The binder, an antibody Fv, covers a helix rich in charged residues and the neighbouring, more hydrophobic loops and strands of an Amphi-Trp domain-containing protein from the Asgard group. All structures here are computed, and every statement about binding comes from a prediction of the interface, not a measurement.

Target: MDIDQFEFEEELTQNALADLLEKVADEIRKGESLELPMPSLREGVITLPLNEPIETGIEVKLRKSKIRLNIALGWTRFDFAEVGD

Starting design: VH: EVQLQESGPSLVKPSQTLSLTCSVTGDSISNYRWSWIRKFPGNKLEYMGYINSAGSIYYHPSLKSRISITRDTSKNQYYLQLNSVTTEDTATYYCARSFLDYWGQGTSVTVSS VL: DIVLTQSPATLSVTPGDSVSLSCRASQSAVFFLHWYQQKSHESPRLLIKYAAALESGIPSRFSGSGSGTDFTLSINSVETEDFGMYFCQQSFSLPYTFGGGTKLEIK

Co-folded model of the target and the binder:
């Protein structure tokens, strides 16, 4: 499977999270690309070309002592056809 | 190409209000967060606050009682108002886009009798 | 408030030298630490974002590293246009704060 997966997991303050989501919202609204911090990469960021429609899911799990909010976004890449190397 | 330019008085008397304008070209101000930052003599930088694309505002706690940041999207400008200034407000004032990726040239403001 | 302490305050070098500038945070900023250059009579210029990400248009001789409380800006083979002030800035916690700066000057 040709699957590249990149992730980070951090505990953020409310303000740091809000700043990140605001940046994402601004970039989605502009409609060109989405740049996310990705410390696991040598470059420190990942840049994703945006494409409509954007599949959007919101899931809330309520537990006795915990709440989990998942926001899932997905779209088809313009150039997903692989050219052999 | 995004350009930011500060304008306003270079000299303000104590107890008066400092009013500055940031004029933006190359982008619509309704699409981004816009910040004010100042640099004191001695190279100390202070983040003063922002107005974001939704019109929401943040002010540094030490300035909260005397600062106002507003915008006029029809003129593509945003503004700083700092009330009741003292000589400690003497600084170079910058406007900046978004998460500080583009800065204006800066405008020097002296507060003096 | 997260206090950022930069060292050294002044760094005197000859063009071609490689240097490292330090920024220490009083509390963890995770990777929300950014570096700016400010030359005389110019506005600040963003060099590095998120501790290690090089801003578009910035020469590759600039690099950033670190996380948490200790951060480093490195310049491999300093050029004459690199002399000036360097500031770190954290965006993890409001109010955003800046370091006191390191002056890079010709020896």

Numbering is sequential along each chain. Residues marked heavy or light are the binder's, and unmarked ones are the target's. The starting design is the first working design.

## Candidate 1

Heavy N31D/R33G/F99I replaces an asparagine grazing D26, an arginine salt-bridged to D19 and E22, and a phenylalanine against K23. The candidate ranks far worse, with no reliable pose. Removing a positive charge and adding a negative one beside an acidic helix is a plausible cause.

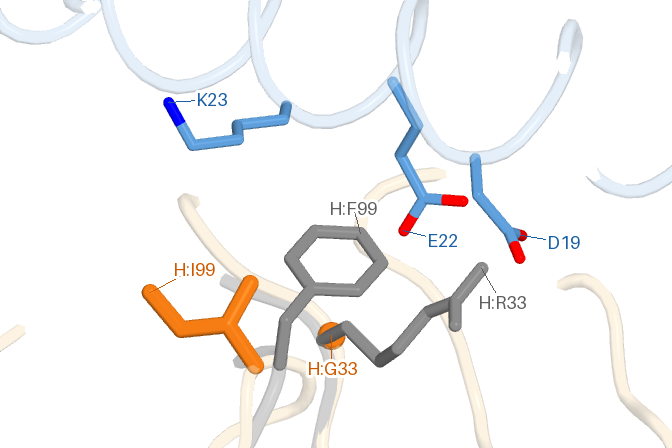
Heavy R33G/F99I overlaid on the earlier pose near D19, E22 and K23, with old side chains gray, new ones orange and target residues blue. The close-ups each come from a single predicted structure, whose polar contacts are dashed; the text counts only contacts that most of the models share.

## Candidate 2

In heavy N31Y with light F92I/Y96M, the asparagine skims D26, the phenylalanine covers L12, T13 and A16, and the tyrosine hydrogen-bonds to D19. Predicted binding is essentially unchanged. Heavy Y31 rests on R29 and K30, perhaps offsetting light M96's loss of D19 and light I92's loss of L12. The backbone hydrogen bond from light position 92 to T13 survives.

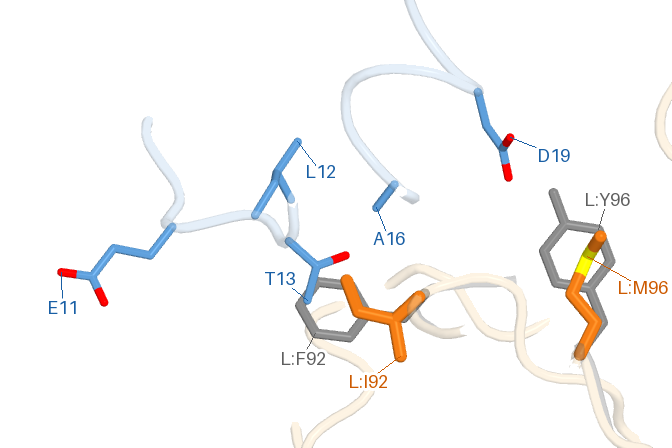
Light F92I/Y96M beside L12, T13, A16 and D19.

## Candidate 3

Light F31K/A53Y/Y96R alters the ring lying on F8, P37 and P39, the alanine against G44 and V45, and the hydrogen-bond partner of D19. It is predicted to be severely damaging. No dependable pose emerges, but lysine probably suits the hydrophobic patch poorly, and tyrosine may crowd the alanine's space.

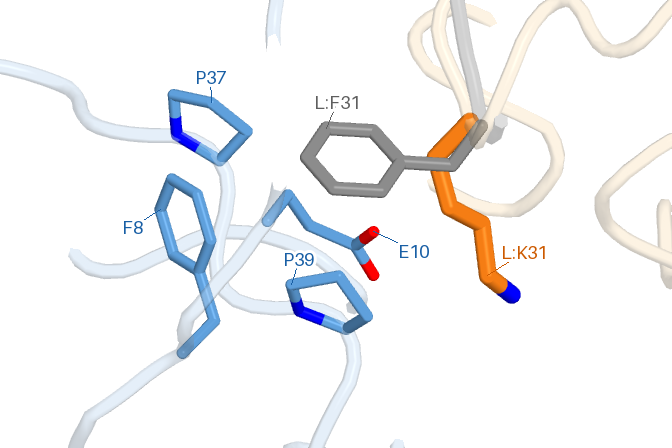
Light F31K overlaid on the earlier pose near F8, P37 and P39.

## Candidate 4

Light S91H/L94M/Y96F changes a serine just reaching D19, a leucine on N15 and the tyrosine bonded to D19. This candidate comes out behind in the prediction, and its pose is uncertain. Phenylalanine lacks the bonding hydroxyl, but candidate 2 tolerates losing that bond, so the other replacements may contribute.

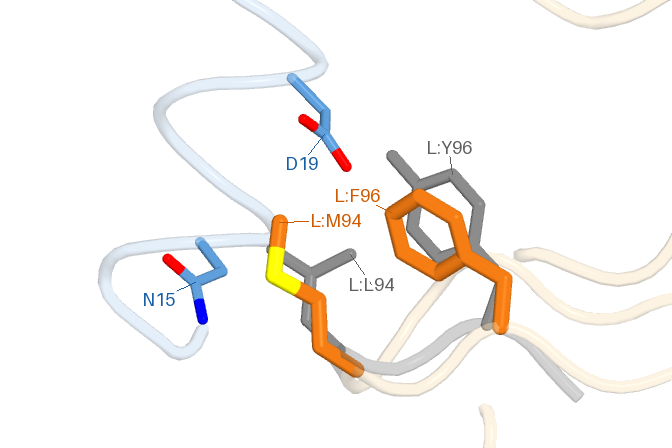
Light L94M/Y96F beside N15 and D19.

## Candidate 5

Light A52K lengthens a residue that only brushes E43. The replacement is predicted to boost binding and enters the working design. The lysine lies against P39 and G44 and hydrogen-bonds to the backbone of P39 and L41. Its reach and its amino group, well suited to backbone carbonyls, likely explain the gain.

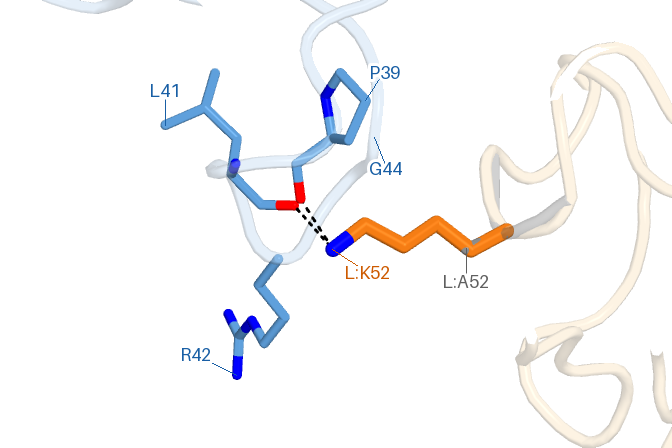
Light A52K beside P39, L41 and G44.

## Candidate 6

Heavy N52Q with light F32L/Y50N replaces side chains resting on E22, L12 and P37, respectively. Predicted binding is sharply reduced. With no trustworthy pose the cause is unclear, though asparagine cannot offer proline the broad face that a tyrosine ring does.

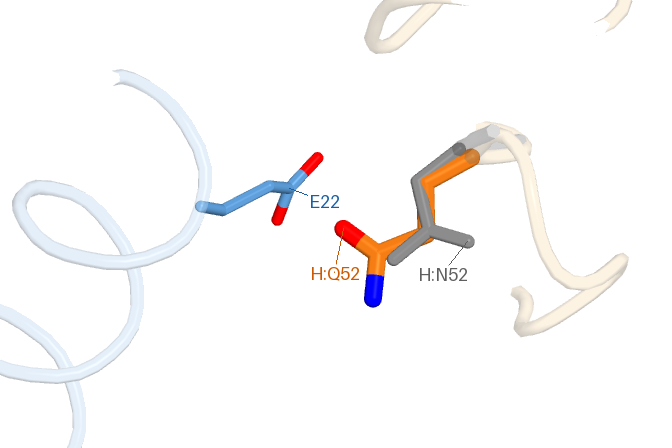
Heavy N52Q overlaid on the earlier pose near E22.

## Candidate 7

Heavy Y32L/S53Q with light L94F changes the hydrogen-bond partners of K30 and D26 and the leucine on N15. The result ranks worse. The binder adopts a different pose, with heavy L32 on E43 and neither heavy Q53 nor light F94 in steady contact. The lost hydroxyls may have helped hold it along the helix.

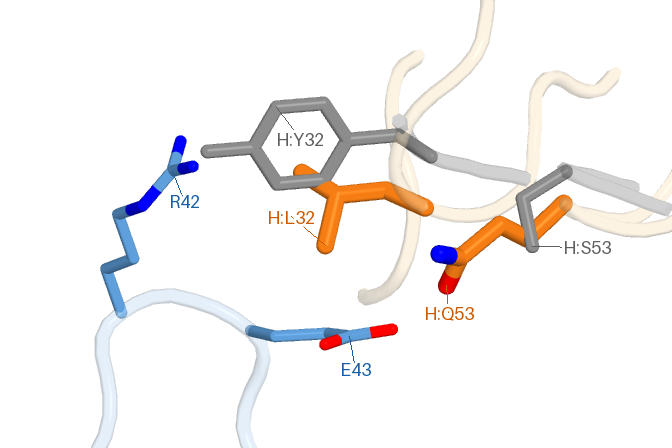
Heavy Y32L/S53Q near R42 and E43, with the old binder overlaid on the new pose.

## Candidate 8

Heavy F99S with light F31I/F92M replaces three phenylalanines. In order, they cover D19, E22 and K23; F8, E10, P37 and P39; and L12, T13 and A16. The candidate falls far behind in the prediction. Its pose is unreliable, but giving up so much aromatic surface at once is a likely reason.

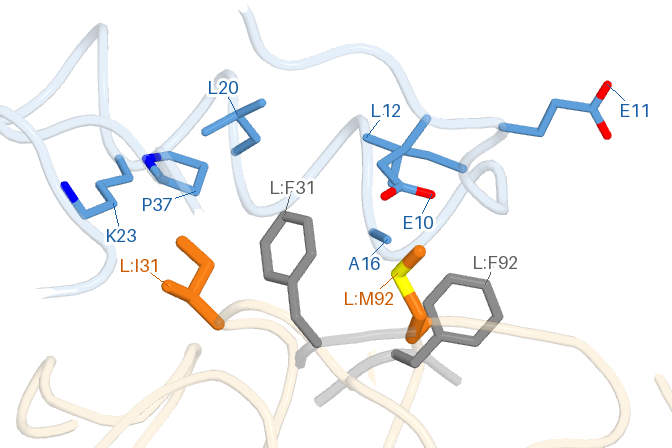
Light F31I/F92M near E10, L12, A16 and P37.

## Candidate 9

Heavy Y32R/F99G with light F31M exchanges the tyrosine bonded to K30 and the rings on the helix and the F8 patch. This is predicted to diminish binding greatly. Light M31 keeps F8, P37 and P39, whereas heavy G99 holds nothing steadily. Heavy R32 pairs with D26 but approaches the like-charged K30, and heavy N52 and heavy S53 lose E22 and D26. The damage therefore seems centred on the helix.

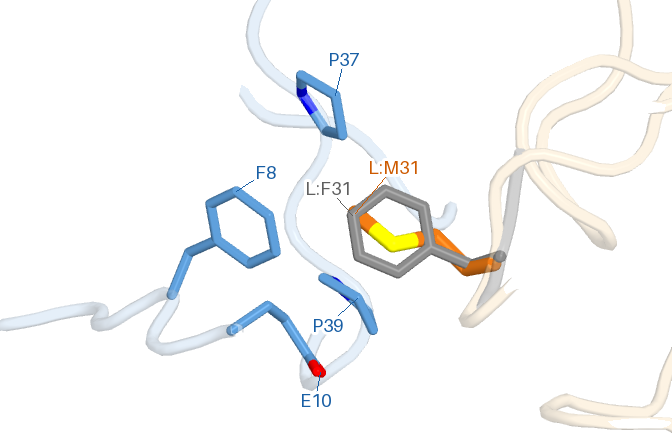
Light F31M beside F8, E10, P37 and P39.

## Candidate 10

Light F92Y adds a hydroxyl to the ring on L12, T13 and A16. It ranks about the same and is not kept. The tyrosine retains those contacts and hydrogen-bonds to the E11 backbone, a bond that may merely replace one to water.

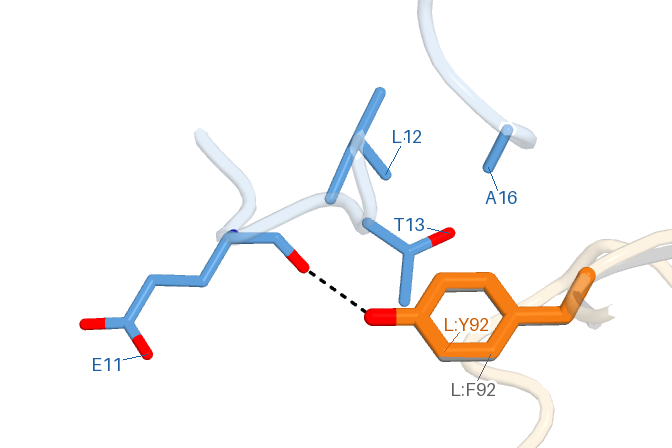
Light F92Y beside E11, L12, T13 and A16.

## Candidate 11

Light F92Y/S93D/L94Y repeats that replacement and also changes a serine grazing N15 and the leucine resting on it. Predicted binding is improved, and all three join the working design. Light Y94 spans N15 and D19 and hydrogen-bonds to D19, while light D93 only skims N15. Since light F92Y alone is neutral, the gain probably involves the other two, although neither is tested separately.

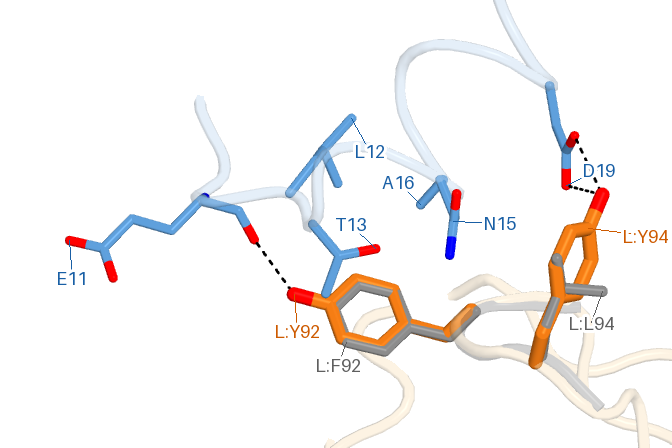
Light F92Y/L94Y beside E11, L12, N15 and D19.

## Candidate 12

Heavy S53R with light V30S/D93G changes the serine bonded to D26, a valine on E10 and the aspartate near N15. The combination is predicted to be damaging. Light S30 hydrogen-bonds to E10, and light G93 makes no lasting contact. Heavy R53 gives up D26 and lies against R29, where like charges probably repel.

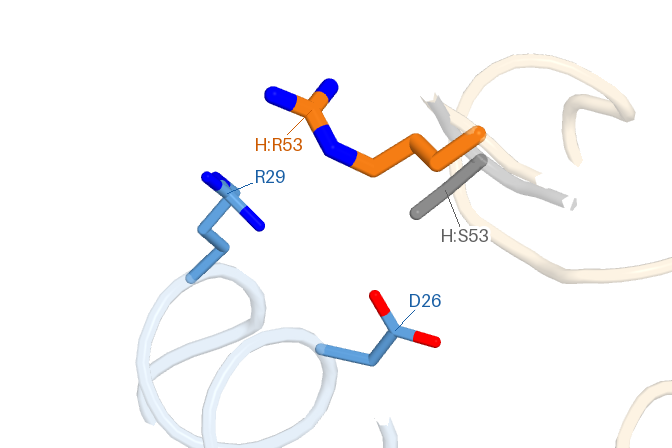
Heavy S53R beside D26 and R29.

## Candidate 13

In heavy S30T/N31S with light F32L, the serine has no steady contact, the asparagine brushes D26 and the phenylalanine rests on L12. The candidate comes out ahead in the prediction and becomes the working design. The new side chains touch little, while light Y50 gains V45 and light Y92 loses A16. These contacts do not explain the gain, but light F32L alone now seems unlikely to account for candidate 6.

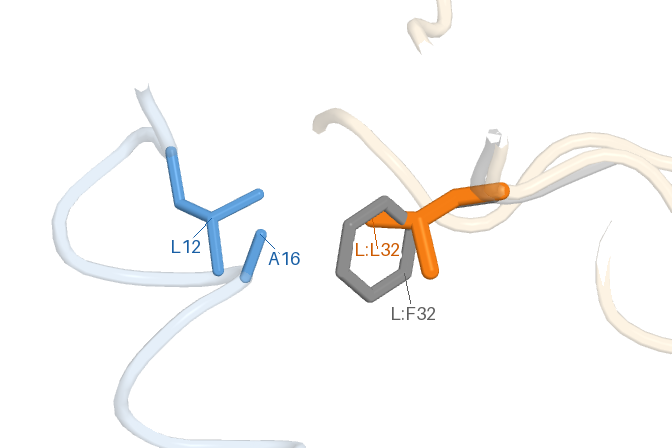
Light F32L beside L12 and A16.

## Candidate 14

Heavy Y32E/W34S with light V30S replaces the tyrosine bonded to K30, a tryptophan without steady target contact and the valine on E10. The set is predicted to be tolerated, with no clear gain, and is not adopted. Heavy E32 forms a salt bridge with K30, light S30 hydrogen-bonds to E10, and heavy S34 stays out of contact. The new interactions seem to be an even trade for the old.

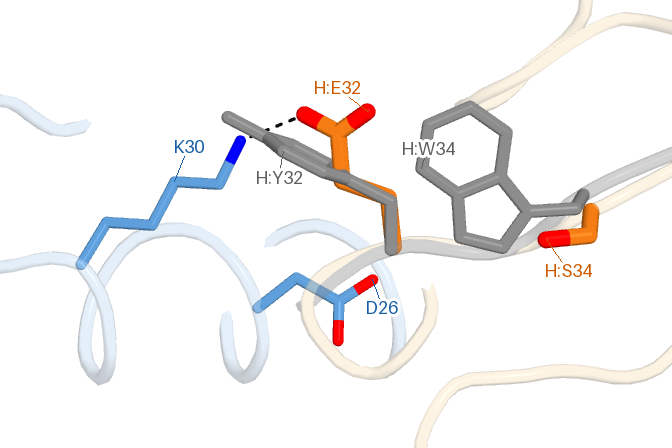
Heavy Y32E/W34S near D26 and K30.

## Candidate 15

Heavy R33K/S53G with light S91N alters the arginine bridging D19 and E22, the serine bonded to D26, and a serine grazing A16 and D19. Predicted binding is reduced. Heavy K33 keeps both salt bridges and light N91 remains peripheral, but heavy G53 loses D26, although heavy Y32 now reaches it. Heavy F99 and light Y94 also let go of D19, so a looser hold on the helix may be responsible.

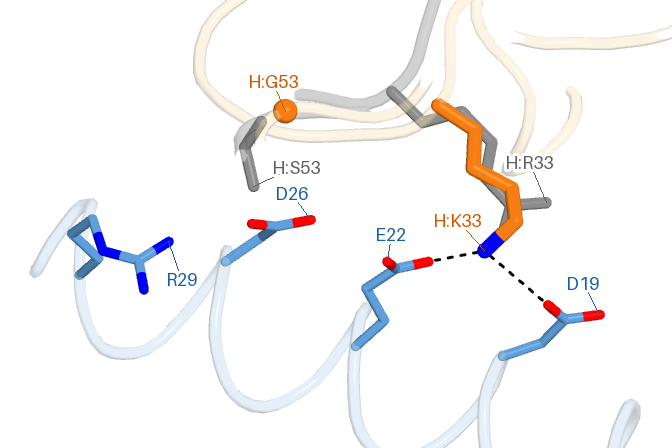
Heavy R33K/S53G beside D19, E22 and D26.

## Candidate 16

Heavy N52T with light K49Y/Y92F changes an asparagine hydrogen-bonded to E22, a lysine salt-bridged to E35 and the tyrosine bonded to the E11 backbone. It ranks level with the working design, which stays. Heavy T52 and light F92 keep their packing but lose those hydrogen bonds. Light Y49 hydrogen-bonds to E35 and lies on V45, possibly compensating.

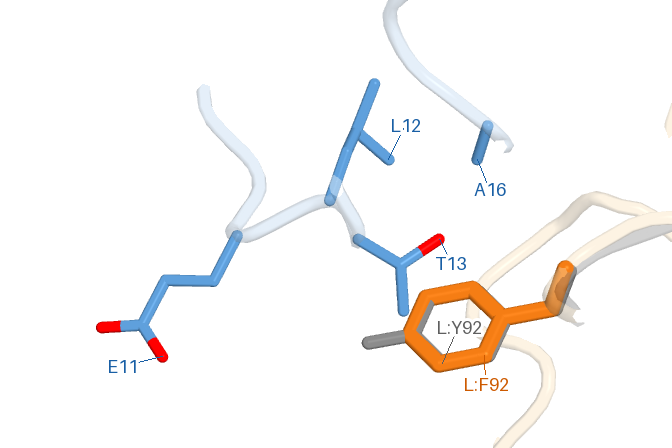
Light Y92F beside E11, L12 and T13.

## The final design

Candidate 13 is the best overall, carrying heavy S30T/N31S and light F32L/A52K/F92Y/S93D/L94Y. It ranks far better than the start, and its predicted interface is moderately confident.

Final design: VH: EVQLQESGPSLVKPSQTLSLTCSVTGDSITSYRWSWIRKFPGNKLEYMGYINSAGSIYYHPSLKSRISITRDTSKNQYYLQLNSVTTEDTATYYCARSFLDYWGQGTSVTVSS VL: DIVLTQSPATLSVTPGDSVSLSCRASQSAVFLLHWYQQKSHESPRLLIKYAKALESGIPSRFSGSGSGTDFTLSINSVETEDFGMYFCQQSYDYPYTFGGGTKLEIK

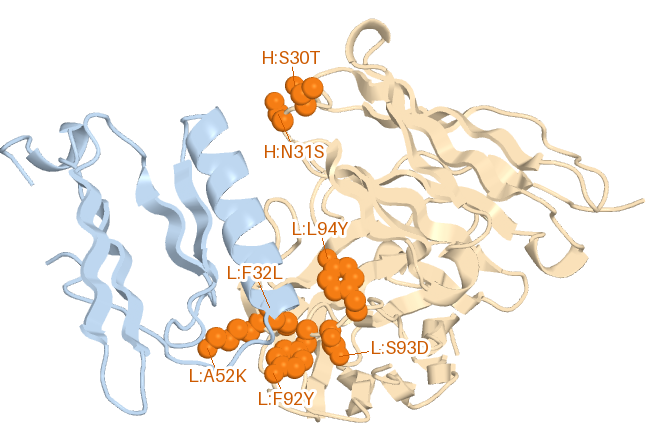
The final complex, with the target pale blue, the binder pale orange and side chains that differ from the start as orange spheres.

Along the helix, the predictions favor a positive charge at heavy R33 for D19 and E22, a ring at heavy F99 against D19 and K23, and a small hydroxyl at heavy S53 for D26. They also favor tyrosines at light 94 and 96 around D19, and a hydrogen-bonding or acidic partner for K30 at heavy 32.

On the loops and strands, they favor aromatic cover from light F31 and light Y50 over F8, P37 and P39, and phenylalanine or tyrosine at light 92 over L12 and T13. Lysine at light 52, reaching the backbone of P39 and L41, is the only replacement shown to help the prediction on its own.

The predictions argue against arginines beside R29 or K30, stripping away the central rings, and losing the bond from heavy 53 to D26. These cautions are inferred from combined replacements, so each is less certain individually.